# Shaping a minibinder for bacteriochlorophyll 4-vinyl reductase

The binder covers a largely helical surface of bacteriochlorophyll 4-vinyl reductase from Alphaproteobacteria, where nonpolar side chains lie among several arginines.

Target sequence: MYANEALAPRDVTVVAAPPTGRIGPNAVTRMAEALTAHGGSGLTASIFAHAGLARYLATPPEAMVDETEVARLHLTVAARLQRHDGVAVARDAGRRTADYLLARRIPRAAQWLLRQLPRRTAAGIMARAIAGHAWTFAGSGRFNHVFDPADRRTLWLNIIDSPLCRDPEMPAPACDYFAATFEGVFGAILGPTTRVVEIECSASGAPACRFRVRW

Starting binder, 65 residues in three helices: MDPNPSDFEVIMYALKQKGIEPDSLEGQIQQLEYWIARFEAEGQDPRDIEALKAALARVEAKARQ

Co-folded model of the target and the binder:
């Protein structure tokens, strides 16, 4: 286990929220947008109907969503689209989620200040802010982050026991969704060379979903 | 209404209570002071703390002009 779990900011300024079993509405609503952009509203309706979530098209979720519903949606996308298309849709949904966060949840003044700092320092600040809200995307899973011990331009993001990656026999478009979301958020702060790639996935038997951020 | 506000929310709330515009020089100073205090409390890499202090010094110099 990484020493990062000892770095949780519980005893500094933030009390860790208890696991909720729920995930924020972006994972549903931005997926619907990405599906519609890819193949039109008919595709979106078909996917949501197969996931048993048609009600979320009529009335988009405004509150936290049961993580099992979010997982079912993302798995349905992977199962019903060809692999290339499923990956592209998941990544588009992730980019849309990052855009939402940058527009609505991260203050512009904070973004501007972070862009003035050395990239490693800004990455550390952003990682801490994300960790304080991990309950919105990790559901009943956990999140931590650690700088690479040998490469000062690499940050690791880990989602442990991700509810979206618990099916070991399915491709995990949720991993592409998260990778693109992290890339969008970190890229806006660290610059256009920033890449986020998932190196290990718990759906493939690894102990966690591990994402490598490089700038 | 968030029971667990992000660092950004904590900072923006504090600035609002003081009547300080976040993108003003004083707003930048207080954001940097928050992060310096946070990194020092966590025992972060001294080089990262010094980078924050250097940024703070530059903004403070501008505010005195």
């Amino acid at each position: 286990m990484y020493a990062n779990e000892a770095l949780a900011p519980r005893d500094v300024t933030v009390v860790a929220a208890p696991p909720t079993g729920r995930i924020g509405p972006n994972a549903v609503t931005r997926m619907a947008e990405a599906l519609t952009a890819h193949g039109g509203s008919g595709l979106t309706a078909s996917i949501f109907a197969h996931a048993g979530l048609a009600r979320y098209l009529a009335t988009p979720p405004e509150a936290m969503v049961d993580e099992t519903e979010v997982a079912r949606l993302h798995l349905t996308v992977a199962a019903r689209l060809q692999r290339h298309d499923g990956v592209a849709v998941a990544r588009d949904a992730g980019r849309r989620t990052a855009d939402y966060l940058l527009a609505r949840r991260i203050p512009r003044a904070a973004q501007w200040l972070l862009r003035q700092l050395p990239r490693r320092t800004a990455a550390g600040i952003m990682a801490r802010a994300i960790a304080g809200h991990a309950w919105t995307f990790a559901g009943s899973g956990r999140f931590n982050h650690v700088f690479d011990p040998a490469d000062r331009r690499t940050l690791w993001l880990n989602i442990i026991d991700s509810p979206l990656c618990r099916d070991p026999e399915m491709p995990a478009p949720a991993c592409d969704y998260f990778a693109a979301t992290f890339e969008g958020v970190f890229g806006a702060i660290l610059g256009p060379t920033t890449r986020v790639v998932e190196i290990e996935c718990s759906a493939s038997g690894a102990p966690a979903c591990r994402f490598r951020v490089r700038w | 209404m968030d029971p667990n506000p992000s660092d950004f929310e904590v900072i923006m709330y504090a600035l609002k209570q003081k009547g300080i515009e976040p993108d003003s020089l004083e707003g930048q100073i207080q954001q940097l002071e928050y992060w310096i205090a946070r990194f020092e409390a966590e025992g972060q890499d001294p080089r990262d703390i010094e980078a924050l202090k250097a940024a703070l010094a530059r903004v403070e110099a501008k505010a005195r002009q």

Every structure and every verdict on binding here comes from computation, not measurement. Each variant mutates the incumbent, the best binder so far, and is compared with it.

## Variant 1

True or false: with phenylalanine 8 to histidine and glutamine 44 to lysine, predicted binding falls. True, and steeply.

No reliable complex emerges. In helix 1, Phe8 nestles among the target's Ile106, Pro107, Ala110, Leu114, Ile125, Met126 and Ala129, while Gln44, in a loop, hydrogen-bonds to target Arg128. A polar ring in a greasy pocket or a lysine beside an arginine could each be responsible.

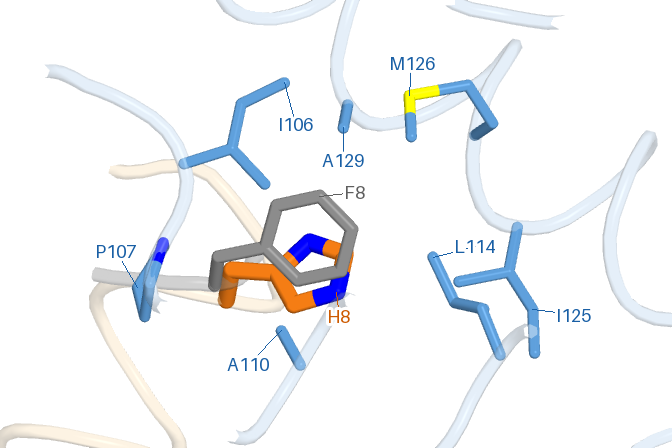
Phenylalanine 8 to histidine among Ile106, Pro107, Ala110, Leu114, Ile125, Met126 and Ala129, with the old side chain gray, the new one orange and target residues blue. Throughout, dashed lines are the polar contacts of just the one model drawn; some don't hold up in repeat predictions, and the text doesn't count them.

## Variant 2

Where does proline 5 to alanine land in predicted binding? About level with the incumbent, which stays.

Either residue in this loop only grazes target His133, so little seems at stake. Phe8 loses contact with target Ile125 at no evident cost.

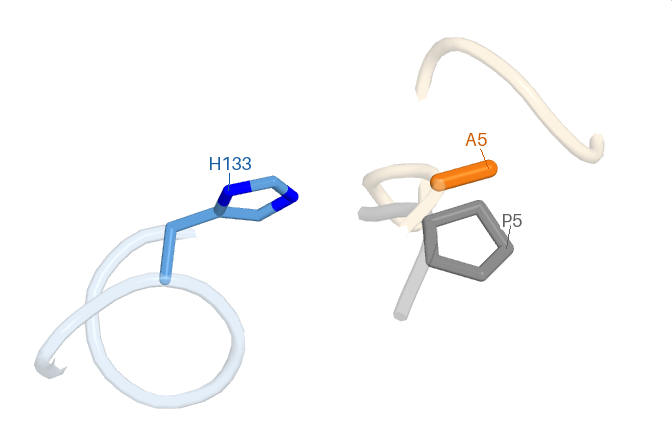
Proline 5 to alanine beside target His133.

## Variant 3

Is aspartate 48 to tyrosine predicted to make binding stronger, weaker or no different? Much weaker.

From helix 3, Asp48 forms salt bridges with target Arg120 and Arg152. Tyrosine hydrogen-bonds to Arg120 and touches target Phe147, but cannot pair charges, and binder Arg47 now lies near Arg120. The negative charge appears to matter more than added bulk.

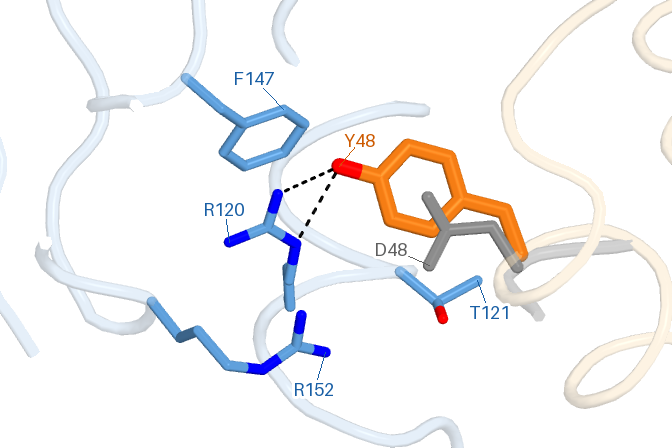
Aspartate 48 to tyrosine with target Arg120, Thr121, Phe147 and Arg152.

## Variant 4

Does asparagine 4 to aspartate, with leucine 32 to methionine, sacrifice predicted strength? Yes, a great deal.

In helix 2, Met32 keeps leucine's contact with target Leu113 and adds Trp112, while loop position 4 remains peripheral. However, the binder shifts, and its Glu9 loses a salt bridge to target Arg105. Neither mutation can be singled out.

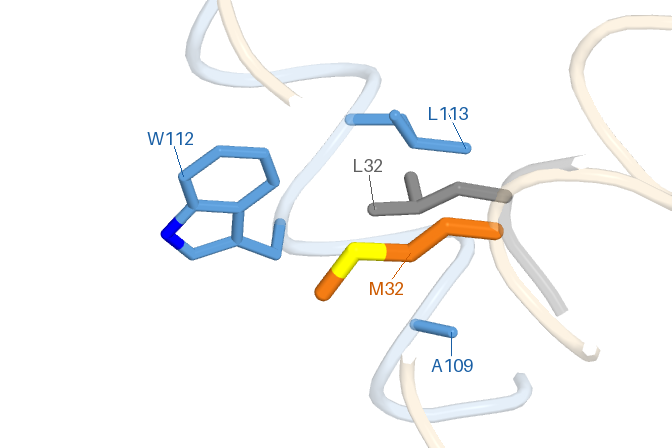
Leucine 32 to methionine near target Ala109, Trp112 and Leu113, with the old binder laid onto the new pose.

## Variant 5

True or false: with alanine 51 to isoleucine and leucine 52 to phenylalanine, the binder is expected to hold less well. True, far less well.

The prediction yields no trustworthy arrangement. In the incumbent's helix 3, Ala51 brushes target Pro118 and Thr121, and Leu52 rests on Leu117 and Thr121. Enlarging both may crowd this patch.

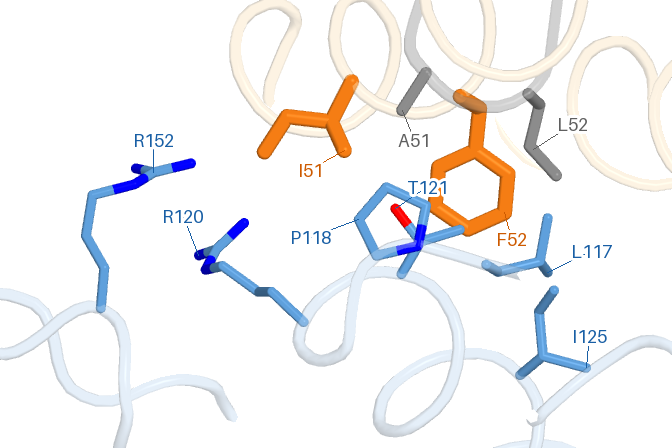
Leucine 52 to phenylalanine and alanine 51 to isoleucine with target Leu117, Pro118, Arg120, Thr121, Ile125 and Arg152.

## Variant 6

Where does aspartate 23 to valine, with tryptophan 35 to methionine, fall in predicted binding? Far below the incumbent.

The binder finds no convincing placement. Asp23, in a loop, only skims target Ala109, whereas Trp35 in helix 2 lies against target Ile125 and Arg128. Losing that broad ring is the likelier cause, though it is not tested alone.

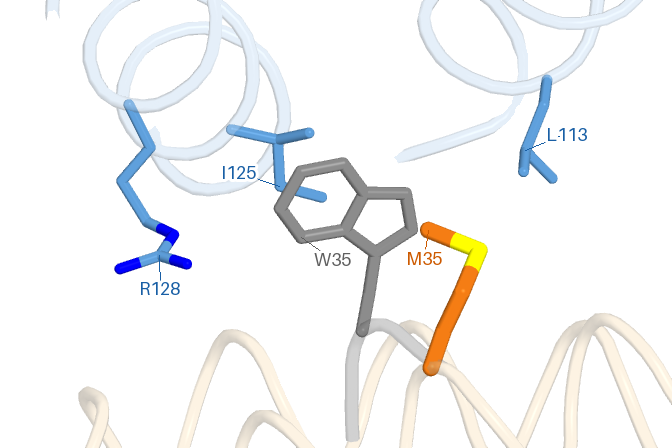
Tryptophan 35 to methionine with target Leu113, Ile125 and Arg128.

## Variant 7

Sort phenylalanine 8 to asparagine, with tryptophan 35 to phenylalanine, by predicted binding: stronger, weaker or unchanged. Weaker, by a wide margin.

Again the complex is uncertain. Both aromatics that meet target Ile125 shrink, and one becomes polar, probably leaving nonpolar surface poorly covered.

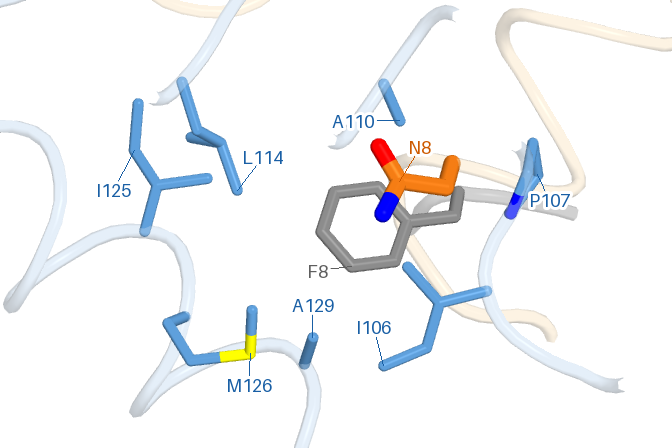
Phenylalanine 8 to asparagine among target Ile106, Pro107, Ala110, Leu114, Ile125, Met126 and Ala129.

## Variant 8

Does glutamate 42 to glutamine, with aspartate 48 to tyrosine, cost predicted strength? Yes, heavily.

No dependable pose results. Glu42 in helix 2 normally pairs with target Arg128, so the mutations remove charged partners from three arginines. Tyr48 is already damaging alone, leaving the effect of Gln42 unknown.

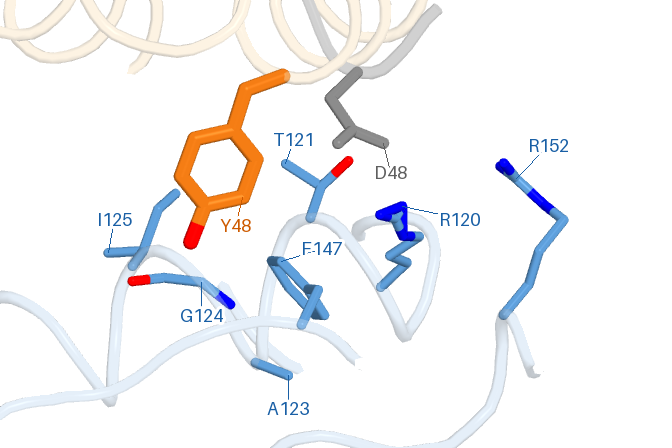
Aspartate 48 to tyrosine with target Arg120, Thr121, Ala123, Gly124, Ile125, Phe147 and Arg152.

## Variant 9

True or false: aspartate 45 to tyrosine, with leucine 52 to phenylalanine, lowers predicted affinity. True, severely.

The binder's position cannot be trusted. The loop gives up the charge with which Asp45 bridges to target Arg152. Phe52 features in a second poor variant, suggesting a poor fit against target Leu117 and Thr121, but both times it has company.

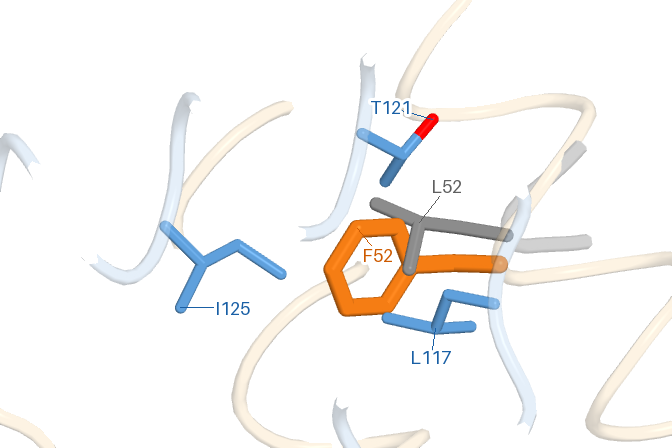
Leucine 52 to phenylalanine with target Leu117, Thr121 and Ile125.

## Variant 10

Where does glutamate 42 to aspartate, with arginine 47 to glutamate, stand in predicted binding? Above the incumbent, which it replaces.

In helix 3, Arg47 sits beside target Arg152, positive against positive, and glutamate turns that into a salt bridge. The shorter Asp42 still pairs with target Arg128, and Asp48 gains a hydrogen bond to target Thr121. The charge reversal is the plausible driver, although both mutations go forward together.

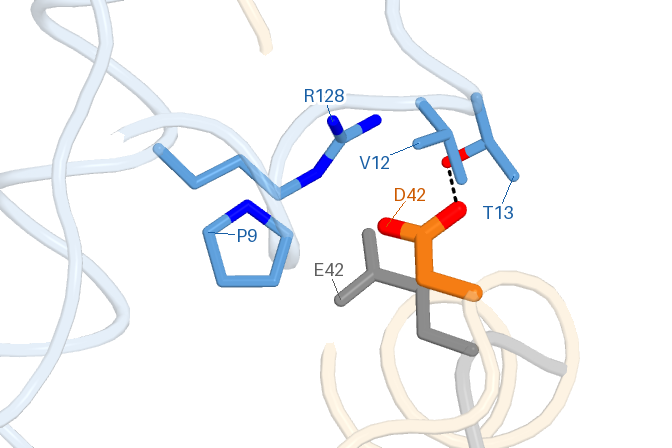
Glutamate 42 to aspartate with target Pro9, Val12, Thr13 and Arg128.

## Variant 11

Is glycine 43 to alanine, with alanine 51 to methionine, modelled as a stronger, weaker or equal binder? A much weaker one.

Ala51 now touches target Pro118 and Thr121. Methionine keeps only Pro118, and Asp48 loses its hydrogen bond to Thr121. As with isoleucine, space may be short. Position 43 makes no lasting target contact either way, but replacing glycine could strain its loop.

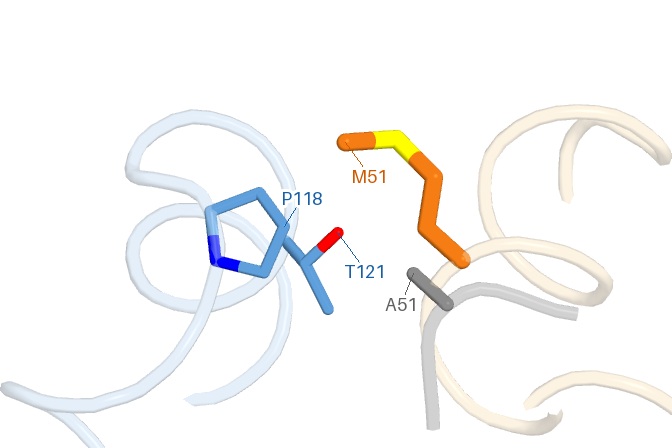
Alanine 51 to methionine with target Pro118 and Thr121.

## Variant 12

Does aspartate 7 to glutamate, with phenylalanine 8 to tyrosine, give up predicted strength? Yes, substantially.

In helix 1, Asp7 bridges to target Arg128, but Glu7 meets target Val14 instead. Tyr8 loses target Ile106, Pro107 and Met126, perhaps because its hydroxyl suits the pocket poorly. New contacts from binder Val10 and Ile11 to target Val12 apparently fail to compensate.

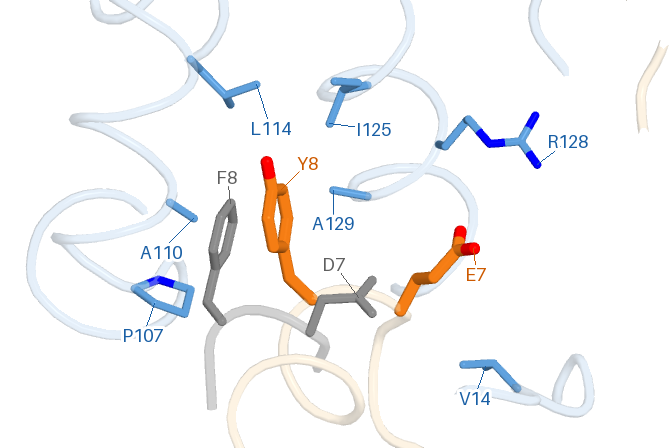
Phenylalanine 8 to tyrosine and aspartate 7 to glutamate with target Val14, Pro107, Ala110, Leu114, Ile125, Arg128 and Ala129.

## Variant 13

True or false: with glutamine 31 to methionine, predicted binding drops. False; it improves, and this variant becomes the incumbent.

From helix 2, Gln31 touches only target Leu113. Methionine also reaches Ala109 and Ala110, and binder Trp35 gains contacts with target Leu113 and Leu114. This lone mutation earns the credit, presumably because a flexible nonpolar chain suits the patch better than an amide.

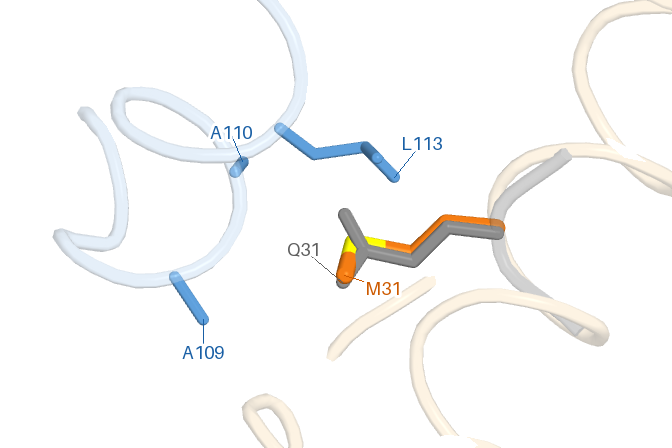
Glutamine 31 to methionine with target Ala109, Ala110 and Leu113.

## Variant 14

Where does serine 6 to asparagine, with arginine 38 to valine, land in predicted binding? Above the incumbent, so both mutations are kept.

Loop residue Ser6 rests on target His133. Asparagine adds contacts with Gly132 and Ala129, hydrogen-bonding to the latter's backbone. In helix 2, Val38 still touches target Arg128 but without arginine's like charge. Either change could explain the gain.

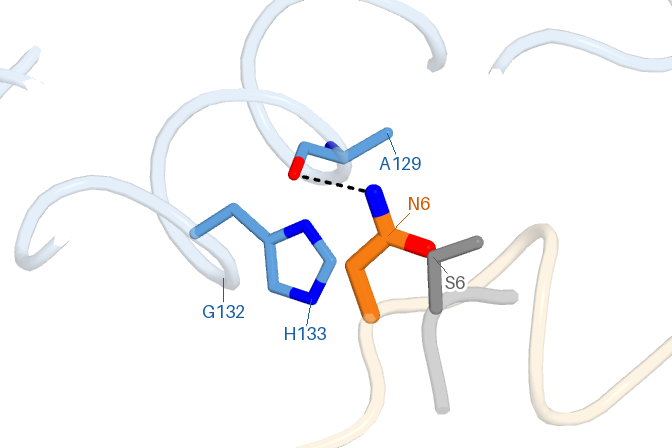
Serine 6 to asparagine with target Ala129, Gly132 and His133.

## Variant 15

Sort aspartate 7 to histidine, with glutamate 9 to aspartate, by expected binding: stronger, weaker or unchanged. Weaker.

His7 still touches target Arg128 but loses the salt bridge. Asp9 keeps glutamate's hydrogen bond to target His133 but no longer pairs with Arg105, and the binder shifts. Two lost charge pairs in helix 1 probably outweigh the few new contacts.

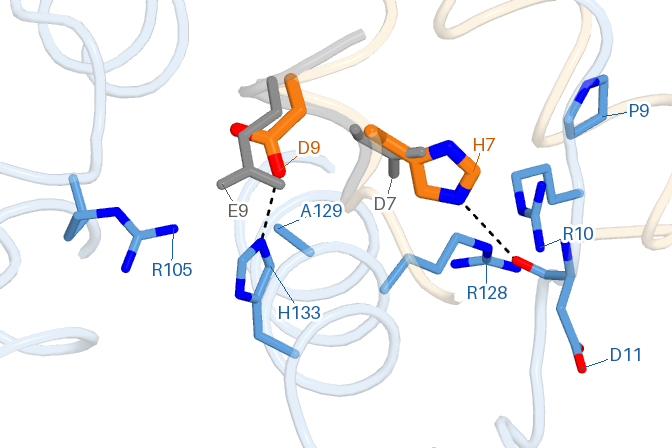
Aspartate 7 to histidine and glutamate 9 to aspartate with target Pro9, Arg10, Asp11, Arg105, Arg128, Ala129 and His133.

## What this target wants

The best design is variant 14, which carries Asn6, Met31, Val38, Asp42 and Glu47. Its interface is confidently modelled, and it is predicted to bind far better than the start.

Final sequence: MDPNPNDFEVIMYALKQKGIEPDSLEGQIQMLEYWIAVFEADGQDPEDIEALKAALARVEAKARQ

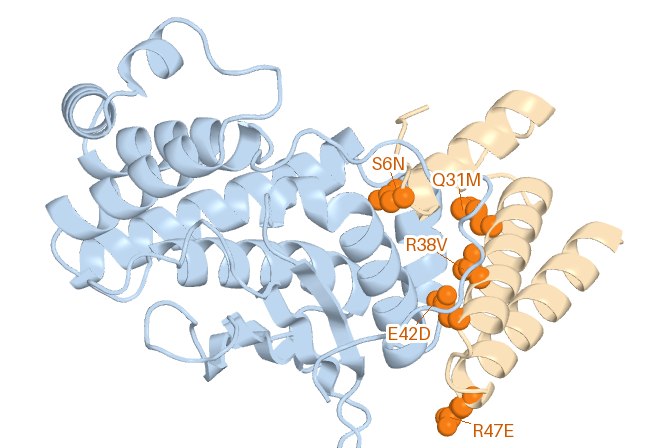
The final complex, with the target pale blue, the binder pale orange and side chains that differ from the start as orange spheres.

The predictions favor a nonpolar center: binder Phe8 in the pocket around target Ile106, Leu114 and Met126, with Met31, Leu32 and Trp35 covering target Leu113, and Ala51 and Leu52 against target Pro118 and Leu117.

Around it, they favor acids facing the target's arginines: Glu9 for Arg105, Asp7 and Asp42 for Arg128, and Asp45, Glu47 and Asp48 for Arg120 and Arg152. At the edge, binder Asn6 supplies a hydrogen bond to the target's backbone.

They disfavor positive charges at binder positions 38 and 47, polar groups at 8, smaller residues at 35, added bulk at 51 and 52, and losing salt bridges. Only Met31's benefit and Tyr48's harm are shown in isolation; the other preferences are inferred from modelled contacts and paired mutations.